User: The target is a DUF982 domain-containing protein from Rhizobium.

Target sequence: MPELSPVPIKEISAQIHGVGGYKTVHTVADLAGILMSNNWPKKAGDPFFQRAIAACLTALEVQGQGEKARKAFVDAARKAGITVLPDDAVRH

Starting nanobody, numbered sequentially along the chain: QVQLQESGGGLVQPGGSLRLSCAASGTDVSSSAMGWYRQAPGKERELVASILGDNYTRYAESVEGRFTISRDNVKNTLYLQMNSLKPEDTAMYYCRDITKGSWGQGTQVTVSS

Modelled complex:
């Protein structure tokens, strides 16, 4: 059977590998992968992380709402001290 | 290539229990969002339970408190423990690698007197 496509989002690069260590992604599936990775600093007890996970799951379930998941991811990354581009650069 | 094989379905009386298993290959259940879905005749397929990361689980309201999703990373297997089964739980149950969008073939669960 053909597999369903991941939900697309506006491009985002997250600094999860140290200085200059960005990972660039284009789908909600990839956002979920970053959230689940060992590079994500704190998961338990963080409501921003929980909301990001929930938003990613919802987007995959409905095959839509990718920008809501992206927004929740950005909020979680900022709370976790992870720089995200272009979002953090564009604010200024 | 992701391959997902469900097992453990069957006929059970109301109030009974079943445990579904989903053996995975071509993917790592520990690094993917995984879930169980179900589809009753004439209805849309619906999410039953999902798991992401180290115990970030989510349940449909209709099964919360009765069903438990879990995984065994050594066996690369996803589970659904179903307790206090009701006739409305009757459906084909599907394992899904949500991150990659892959589906299993399904296993039938029938709850009937």
């Amino acid at each position: 059977m053909p597999e369903l496509s991941p939900v697309p989002i506006k491009e985002i690069s997250a600094q999860i590998h140290g200085v200059g260590g960005y990972k660039t992604v284009h789908t909600v599936a990839d956002l979920a992968g970053i959230l689940m990775s060992n590079n994500w600093p704190k998961k338990a007890g963080d409501p921003f992380f929980q909301r990001a996970i929930a938003a990613c799951l919802t987007a995959l379930e409905v095959q839509g709402q990718g920008e809501k998941a992206r927004k929740a991811f950005v909020d979680a990354a900022r709370k976790a001290g992870i720089t995200v581009l272009p979002d953090d650069a564009v604010r200024h | 290539q992701v391959q997902l094989q469900e097992s453990g379905g069957g006929l059970v009386q109301p109030g009974g229990s079943l445990r579904l298993s989903c053996a995975a290959s071509g993917t790592d259940v520990s690094s993917s969002a995984m879930g169980w879905y179900r589809q009753a005749p004439g209805k849309e397929r619906e999410l039953v339970a999902s798991i992401l990361g180290d115990n970030y689980t989510r349940y449909a309201e209709s099964v919360e408190g009765r069903f438990t999703i879990s995984r065994d990373n050594v066996k690369n297997t996803l589970y659904l423990q179903m307790n206090s089964l009701k006739p409305e739980d009757t459906a084909m149950y599907y394992c899904r690698d949500i991150t990659k969008g892959s589906w299993g073939q399904g296993t039938q669960v029938t709850v009937s007197s």

Expert: All structures and binding changes here come from a computational model, not from measurement.

User: Is changing the binder's alanine 33 to arginine, tyrosine 56 to tryptophan and lysine 100 to threonine a downgrade?

Expert: Yes, a predicted downgrade, so the start remains the reference. These substitutions enlarge side chains in CDR1 and CDR2 and remove a charge from CDR3. Neither design has a reliable pose, so contacts cannot explain the difference.

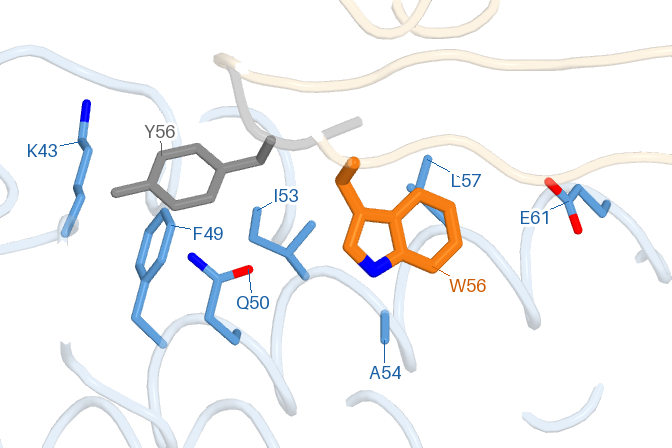
Tyrosine 56 to tryptophan near target Phe49, Ile53 and Leu57, with the old side chain gray, the new one orange and target residues blue. The close-ups each come from a single predicted structure, whose polar contacts are dashed; only those that persist from model to model count as bonds in the text.

User: Does glycine 101 to glutamine leave affinity intact?

Expert: Predicted affinity actually increases, and this becomes the reference. A credible pose emerges, with the new CDR3 glutamine resting against Gln63 in a target loop and hydrogen bonding to it. Glycine has no side chain to offer, whereas two amides can pair, which may help settle the binder.

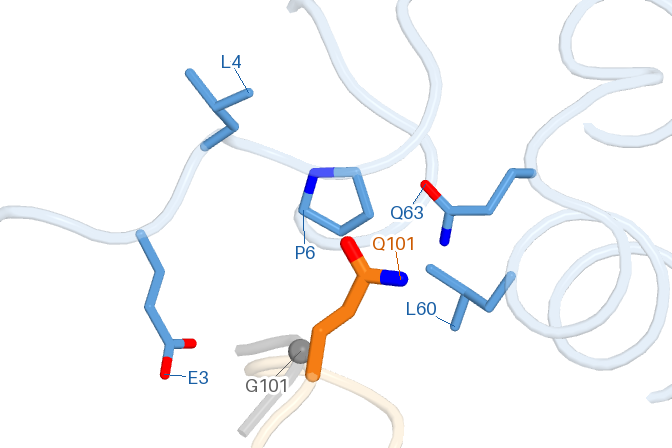
Glycine 101 to glutamine, with target Leu4, Leu60 and Gln63.

User: Should leucine 52 to tyrosine, arginine 96 to asparagine and lysine 100 to tyrosine be avoided?

Expert: Yes, predicted binding drops sharply and the pose becomes uncertain. In the reference, CDR2's Leu52 nestles against the target's hydrophobic Met36, Ile53 and Leu57, Arg96 grazes target Glu61, and Lys100 has no lasting partner. Tyrosine may fit that greasy patch poorly, though no substitution is isolated.

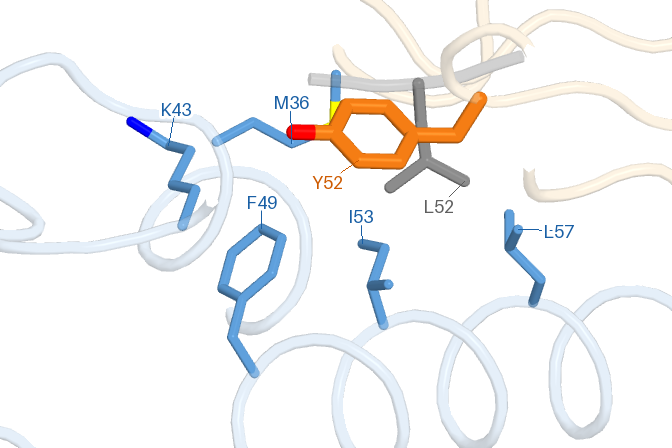
Leucine 52 to tyrosine, with target Met36, Ile53 and Leu57.

User: Are serine 32 to lysine, glycine 53 to asparagine and glutamine 101 to glycine a step down together?

Expert: Yes, a large predicted step down, with no dependable pose. The binder's Ser32 has no steady partner and its Gly53 only brushes target Met36. Restoring glycine at 101 removes the hydrogen bond to target Gln63, a plausible cause, although the other substitutions may contribute.

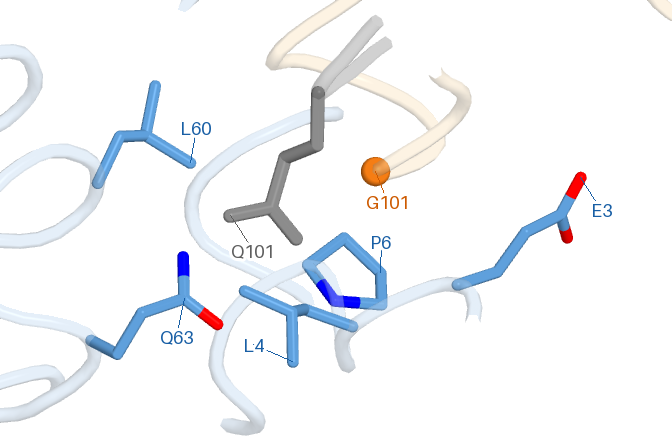
Glutamine 101 to glycine, with target Leu4, Leu60 and Gln63.

User: Does affinity survive alanine 33 to leucine, aspartate 54 to threonine and isoleucine 98 to arginine?

Expert: No, predicted affinity falls steeply and the pose is lost. The binder's Ala33 and Asp54 lightly touch target Leu57 and Lys43, respectively, while Ile98 in CDR3 lies against target Leu60. Arginine may put a charge on that nonpolar surface, and leucine may crowd position 33.

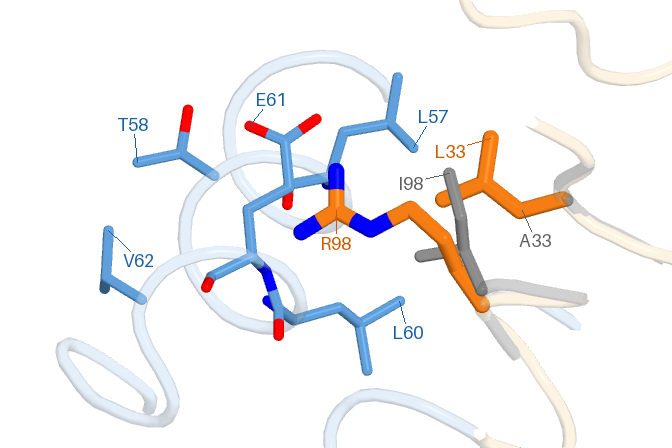
Isoleucine 98 to arginine and alanine 33 to leucine, overlaid on the reference pose near target Leu57, Leu60 and Glu61.

User: Is arginine 58 to tryptophan one to avoid?

Expert: Yes, modelled binding is far weaker, with no clear pose. Arg58 in CDR2 lies along target Leu57 and forms a salt bridge with target Glu61. Tryptophan offers nonpolar surface but no positive charge, which suggests that the salt bridge, or arginine's slim shape, matters.

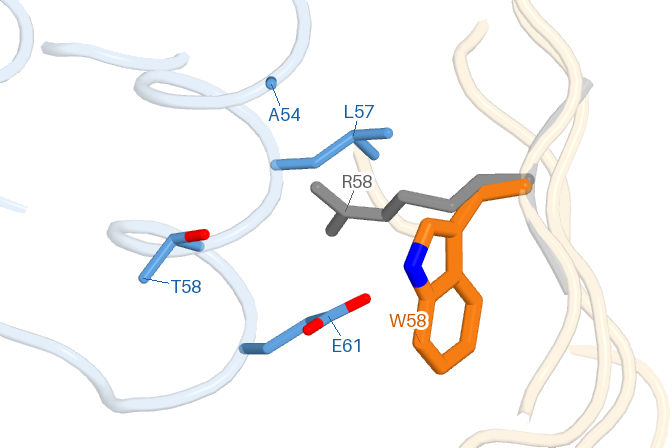
Arginine 58 to tryptophan, overlaid on the reference pose near target Leu57, Thr58 and Glu61.

User: Would lysine 100 to tyrosine with glutamine 101 to asparagine count as a downgrade?

Expert: No, it is predicted to be essentially a lateral move, and the reference stays. Position 100 has no stable contact either way, and the shorter Asn101 loses glutamine's hold on target Gln63. That side-chain hydrogen bond therefore seems dispensable, at least alongside Tyr100.

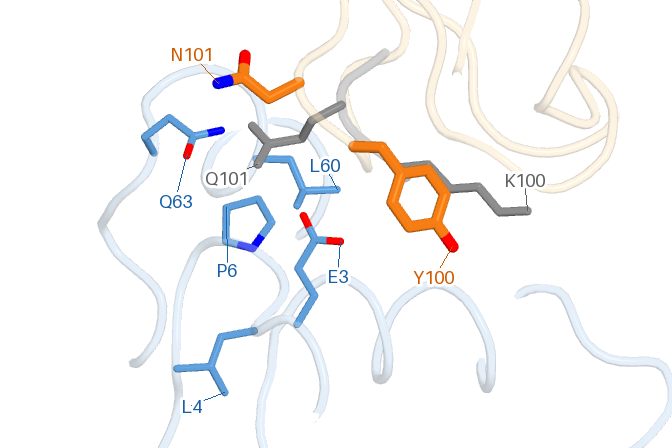
Glutamine 101 to asparagine and lysine 100 to tyrosine, with target Leu4, Leu60 and Gln63.

User: Is affinity preserved with alanine 33 to aspartate and tyrosine 56 to tryptophan?

Expert: No, computed affinity drops heavily, and the binder has no convincing placement. Its Ala33 sits just beside target Leu57, and its Tyr56 leans on target Ile53. A carboxylate by the leucine or a larger ring by the isoleucine could each disturb this hydrophobic face.

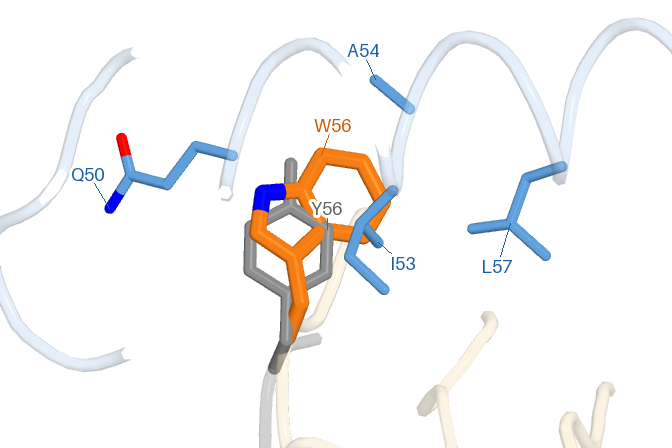
Tyrosine 56 to tryptophan, overlaid on the reference pose near target Gln50, Ile53 and Leu57.

User: Should I steer clear of serine 32 to alanine, leucine 52 to aspartate and glutamine 101 to tyrosine?

Expert: Yes, predicted binding falls a long way and the pose is unresolved. The binder's Ser32 has no regular contact to lose, but aspartate brings a charge where Leu52 covers target Met36, Ile53 and Leu57. Tyrosine also replaces the amide facing target Gln63, so the blame may be shared.

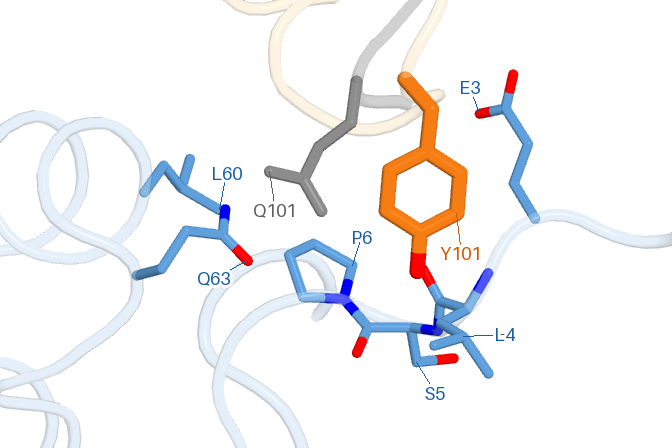
Glutamine 101 to tyrosine, overlaid on the reference pose near target Leu4, Pro6 and Gln63.

User: Is leucine 52 to phenylalanine alone a downgrade?

Expert: Yes, a predicted downgrade, without a trustworthy pose. Phenylalanine keeps the hydrophobic character that suits target Met36, Ile53 and Leu57, so shape is the likely problem. A flat, rigid ring may not fit where branched leucine does.

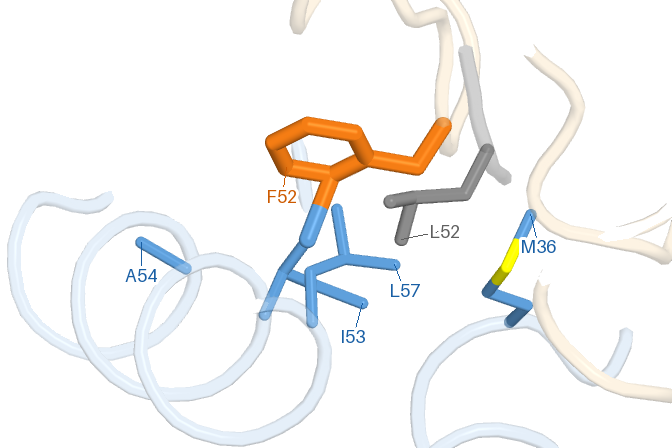
Leucine 52 to phenylalanine, with target Met36, Ile53 and Leu57.

User: Do valine 29 to leucine and isoleucine 98 to leucine keep affinity intact?

Expert: Predicted affinity actually rises, and both carry forward in the new reference. Binder position 29 makes no steady contact before or after. Leu98 keeps isoleucine's contact with target Leu60 and also reaches Glu61.

Elsewhere, the binder's Tyr37 gains a hydrogen bond to the Glu61 backbone, Ser50 closes against that same target residue, and Arg96 meets target Gln63. Moving the side-chain branch at 98 may let the binder sit closer, though Leu29 could help indirectly.

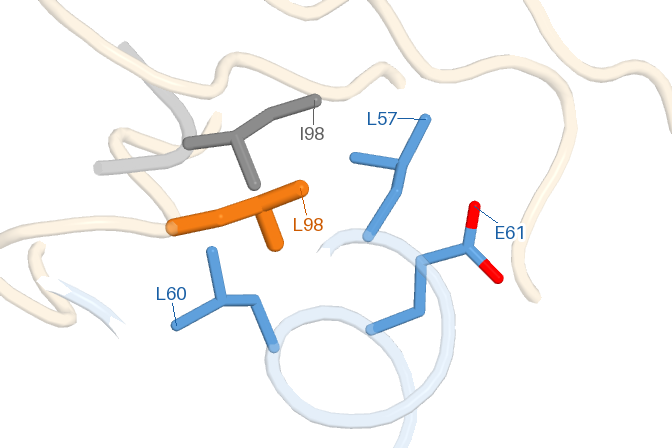
Isoleucine 98 to leucine, with target Leu57, Leu60 and Glu61.

User: Are isoleucine 51 to methionine, leucine 52 to tryptophan and arginine 58 to threonine best avoided?

Expert: Yes, expected binding drops greatly, leaving no firm pose. The binder's Ile51 only skims target Leu57, but tryptophan puts a bulky ring at the apparently snug position 52. Threonine also cannot match Arg58, which in this reference hydrogen bonds to target Thr58 and the Ala54 backbone while pairing with Glu61.

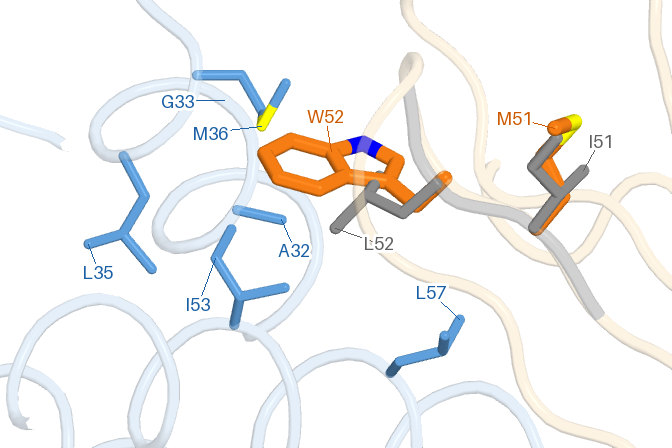
Leucine 52 to tryptophan and isoleucine 51 to methionine, overlaid on the reference pose near target Met36, Ile53 and Leu57.

User: Should serine 50 to valine be considered a downgrade?

Expert: Yes, a large one in the predictions, with no settled pose. Ser50 in CDR2 fits against target Leu57 and Glu61 and hydrogen bonds to the glutamate. Valine removes the hydroxyl and adds bulk, and either change could spoil this spot.

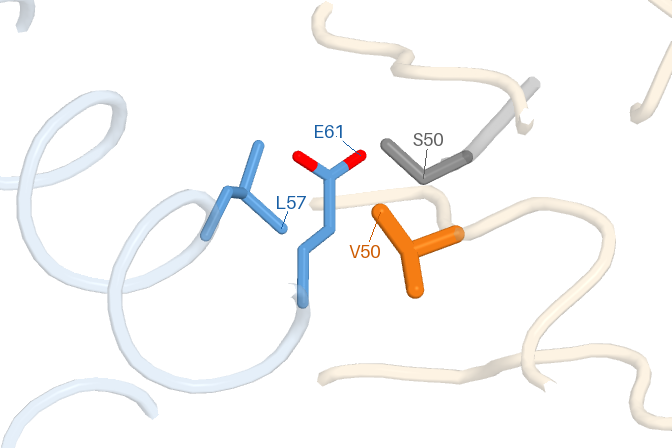
Serine 50 to valine, with target Leu57 and Glu61.

User: Does affinity hold with arginine 58 to asparagine, arginine 96 to tyrosine and leucine 98 to arginine?

Expert: No, modelled affinity plunges and the pose becomes unreliable. The binder gives up Arg58's salt bridge to target Glu61, changes the residue touching target Gln63, and swaps the leucine beside target Leu60 for a charged group. An arginine at 98 evidently does not make up for those losses.

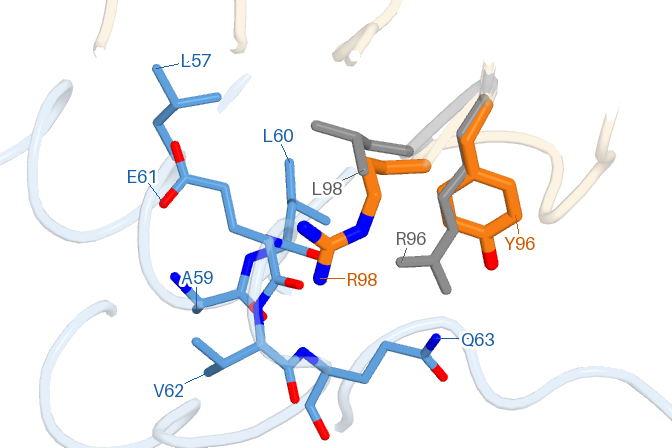
Leucine 98 to arginine and arginine 96 to tyrosine, overlaid on the reference pose near target Leu60, Glu61 and Gln63.

User: Should leucine 98 to lysine, threonine 99 to tryptophan and lysine 100 to tyrosine be avoided?

Expert: Yes, predicted binding is much weaker, with no assured pose. The binder's Thr99 and Lys100 only graze target Ala29 and Leu4, respectively, and Tyr100 is tolerated in an earlier design. Suspicion falls more on lysine's charge beside target Leu60 or tryptophan's bulk near Ala29.

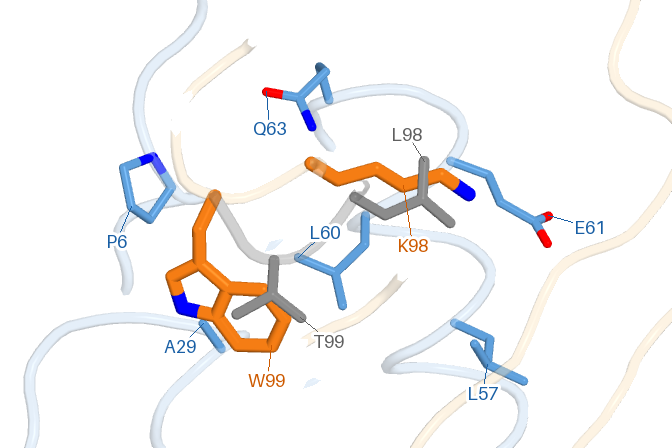
Leucine 98 to lysine and threonine 99 to tryptophan, with target Ala29, Leu60 and Glu61.

User: Do alanine 33 to leucine, serine 50 to asparagine and tyrosine 56 to leucine amount to a downgrade?

Expert: Yes, a severe predicted downgrade that leaves the pose in doubt. The binder's small Ala33 and Ser50 both border target Leu57, where larger residues may not fit. Leucine also removes the Tyr56 ring, which in this reference spans target Met36, Phe49 and Ile53. Their separate effects are unknown.

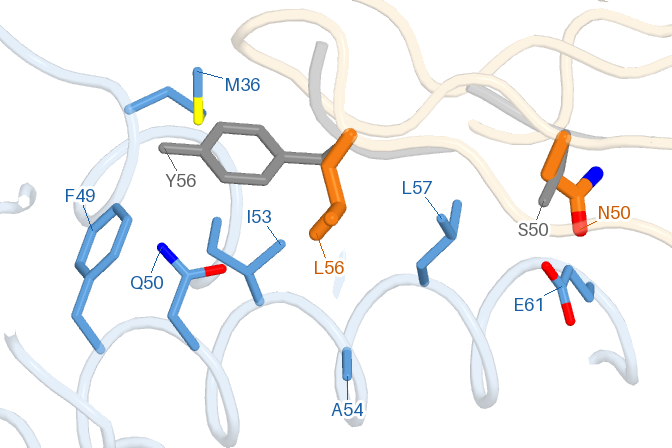
Tyrosine 56 to leucine and serine 50 to asparagine, overlaid on the reference pose near target Ile53, Leu57 and Glu61.

User: Does leucine 98 to phenylalanine leave affinity intact?

Expert: No, predicted affinity drops. The ring keeps contact with target Leu60 and Glu61 and adds Leu57. However, the binder's Tyr37 loses its hydrogen bond to the Glu61 backbone, and Arg96 and Gln101 no longer press against target Gln63. The larger side chain seems to gain local contact at its neighbors' expense.

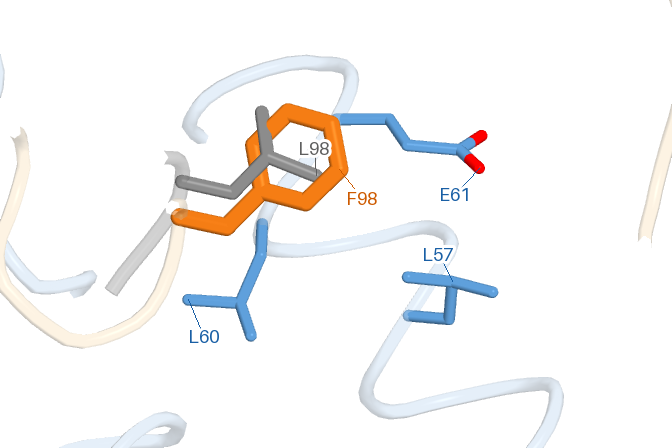
Leucine 98 to phenylalanine, with target Leu57, Leu60 and Glu61.

User: Should asparagine 55 to aspartate, threonine 99 to asparagine and glutamine 101 to asparagine be avoided?

Expert: No, they boost predicted binding greatly, making this the reference. Binder position 55 has no steady contact either way. Asn99 sits against target Ala29, which threonine only brushes. Asn101 still touches target Gln63 but gives up the hydrogen bond and the contact with target Leu4.

Meanwhile, the binder's Leu98 gains a backbone hydrogen bond to Gln63, and Leu52 reaches target Ala32. CDR3 may be seated better, but no single substitution can take the credit.

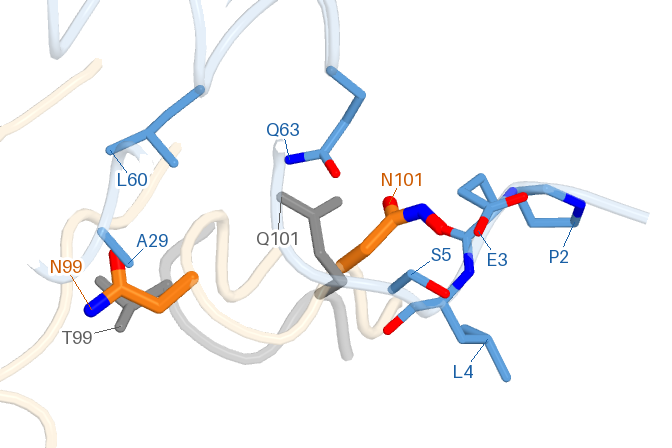
Glutamine 101 to asparagine and threonine 99 to asparagine, with target Leu4, Ala29 and Gln63.

User: Which design is best overall, and what does this target want?

Expert: That last design is predicted to bind far better than the start, with moderate confidence in its interface. It carries Leu29, Asp55, Leu98, Asn99 and Asn101.

Final sequence: QVQLQESGGGLVQPGGSLRLSCAASGTDLSSSAMGWYRQAPGKERELVASILGDDYTRYAESVEGRFTISRDNVKNTLYLQMNSLKPEDTAMYYCRDLNKNSWGQGTQVTVSS

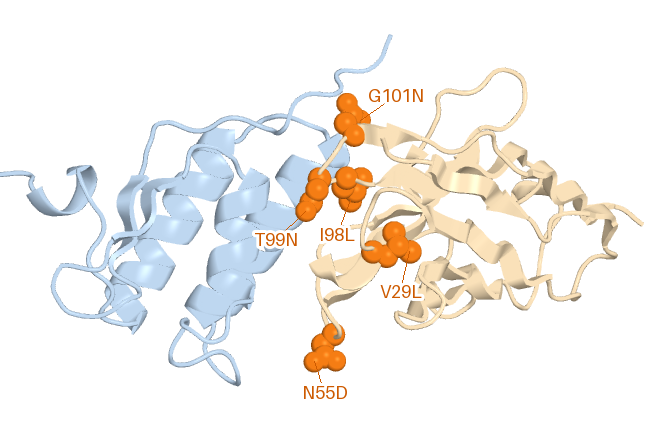
The final complex, with the target pale blue, the binder pale orange and side chains that differ from the start as orange spheres.

The predictions favor a binder that covers the target's helical Ile53, Leu57 and Leu60 while surrounding Glu61 with polar partners. For the nonpolar surface, they prefer leucine at binder positions 52 and 98, with Tyr56 retained beside target Ile53. Target Glu61 takes a salt bridge from Arg58, a hydrogen bond from the small Ser50, and hydrogen bonds to its backbone from Arg96 and framework Tyr37, with framework Leu47 alongside. At the edge, the best design places the modest amides of Asn99 and Asn101 against target Ala29 and Gln63.

The predictions disfavor phenylalanine at binder position 52 or 98, valine at 50 and tryptophan at 58. Charges at 52 or 98 and larger residues at 33 also look unfavorable, though only in combination with other substitutions. Overall, a close fit that preserves the network around target Glu61 fares better than added bulk.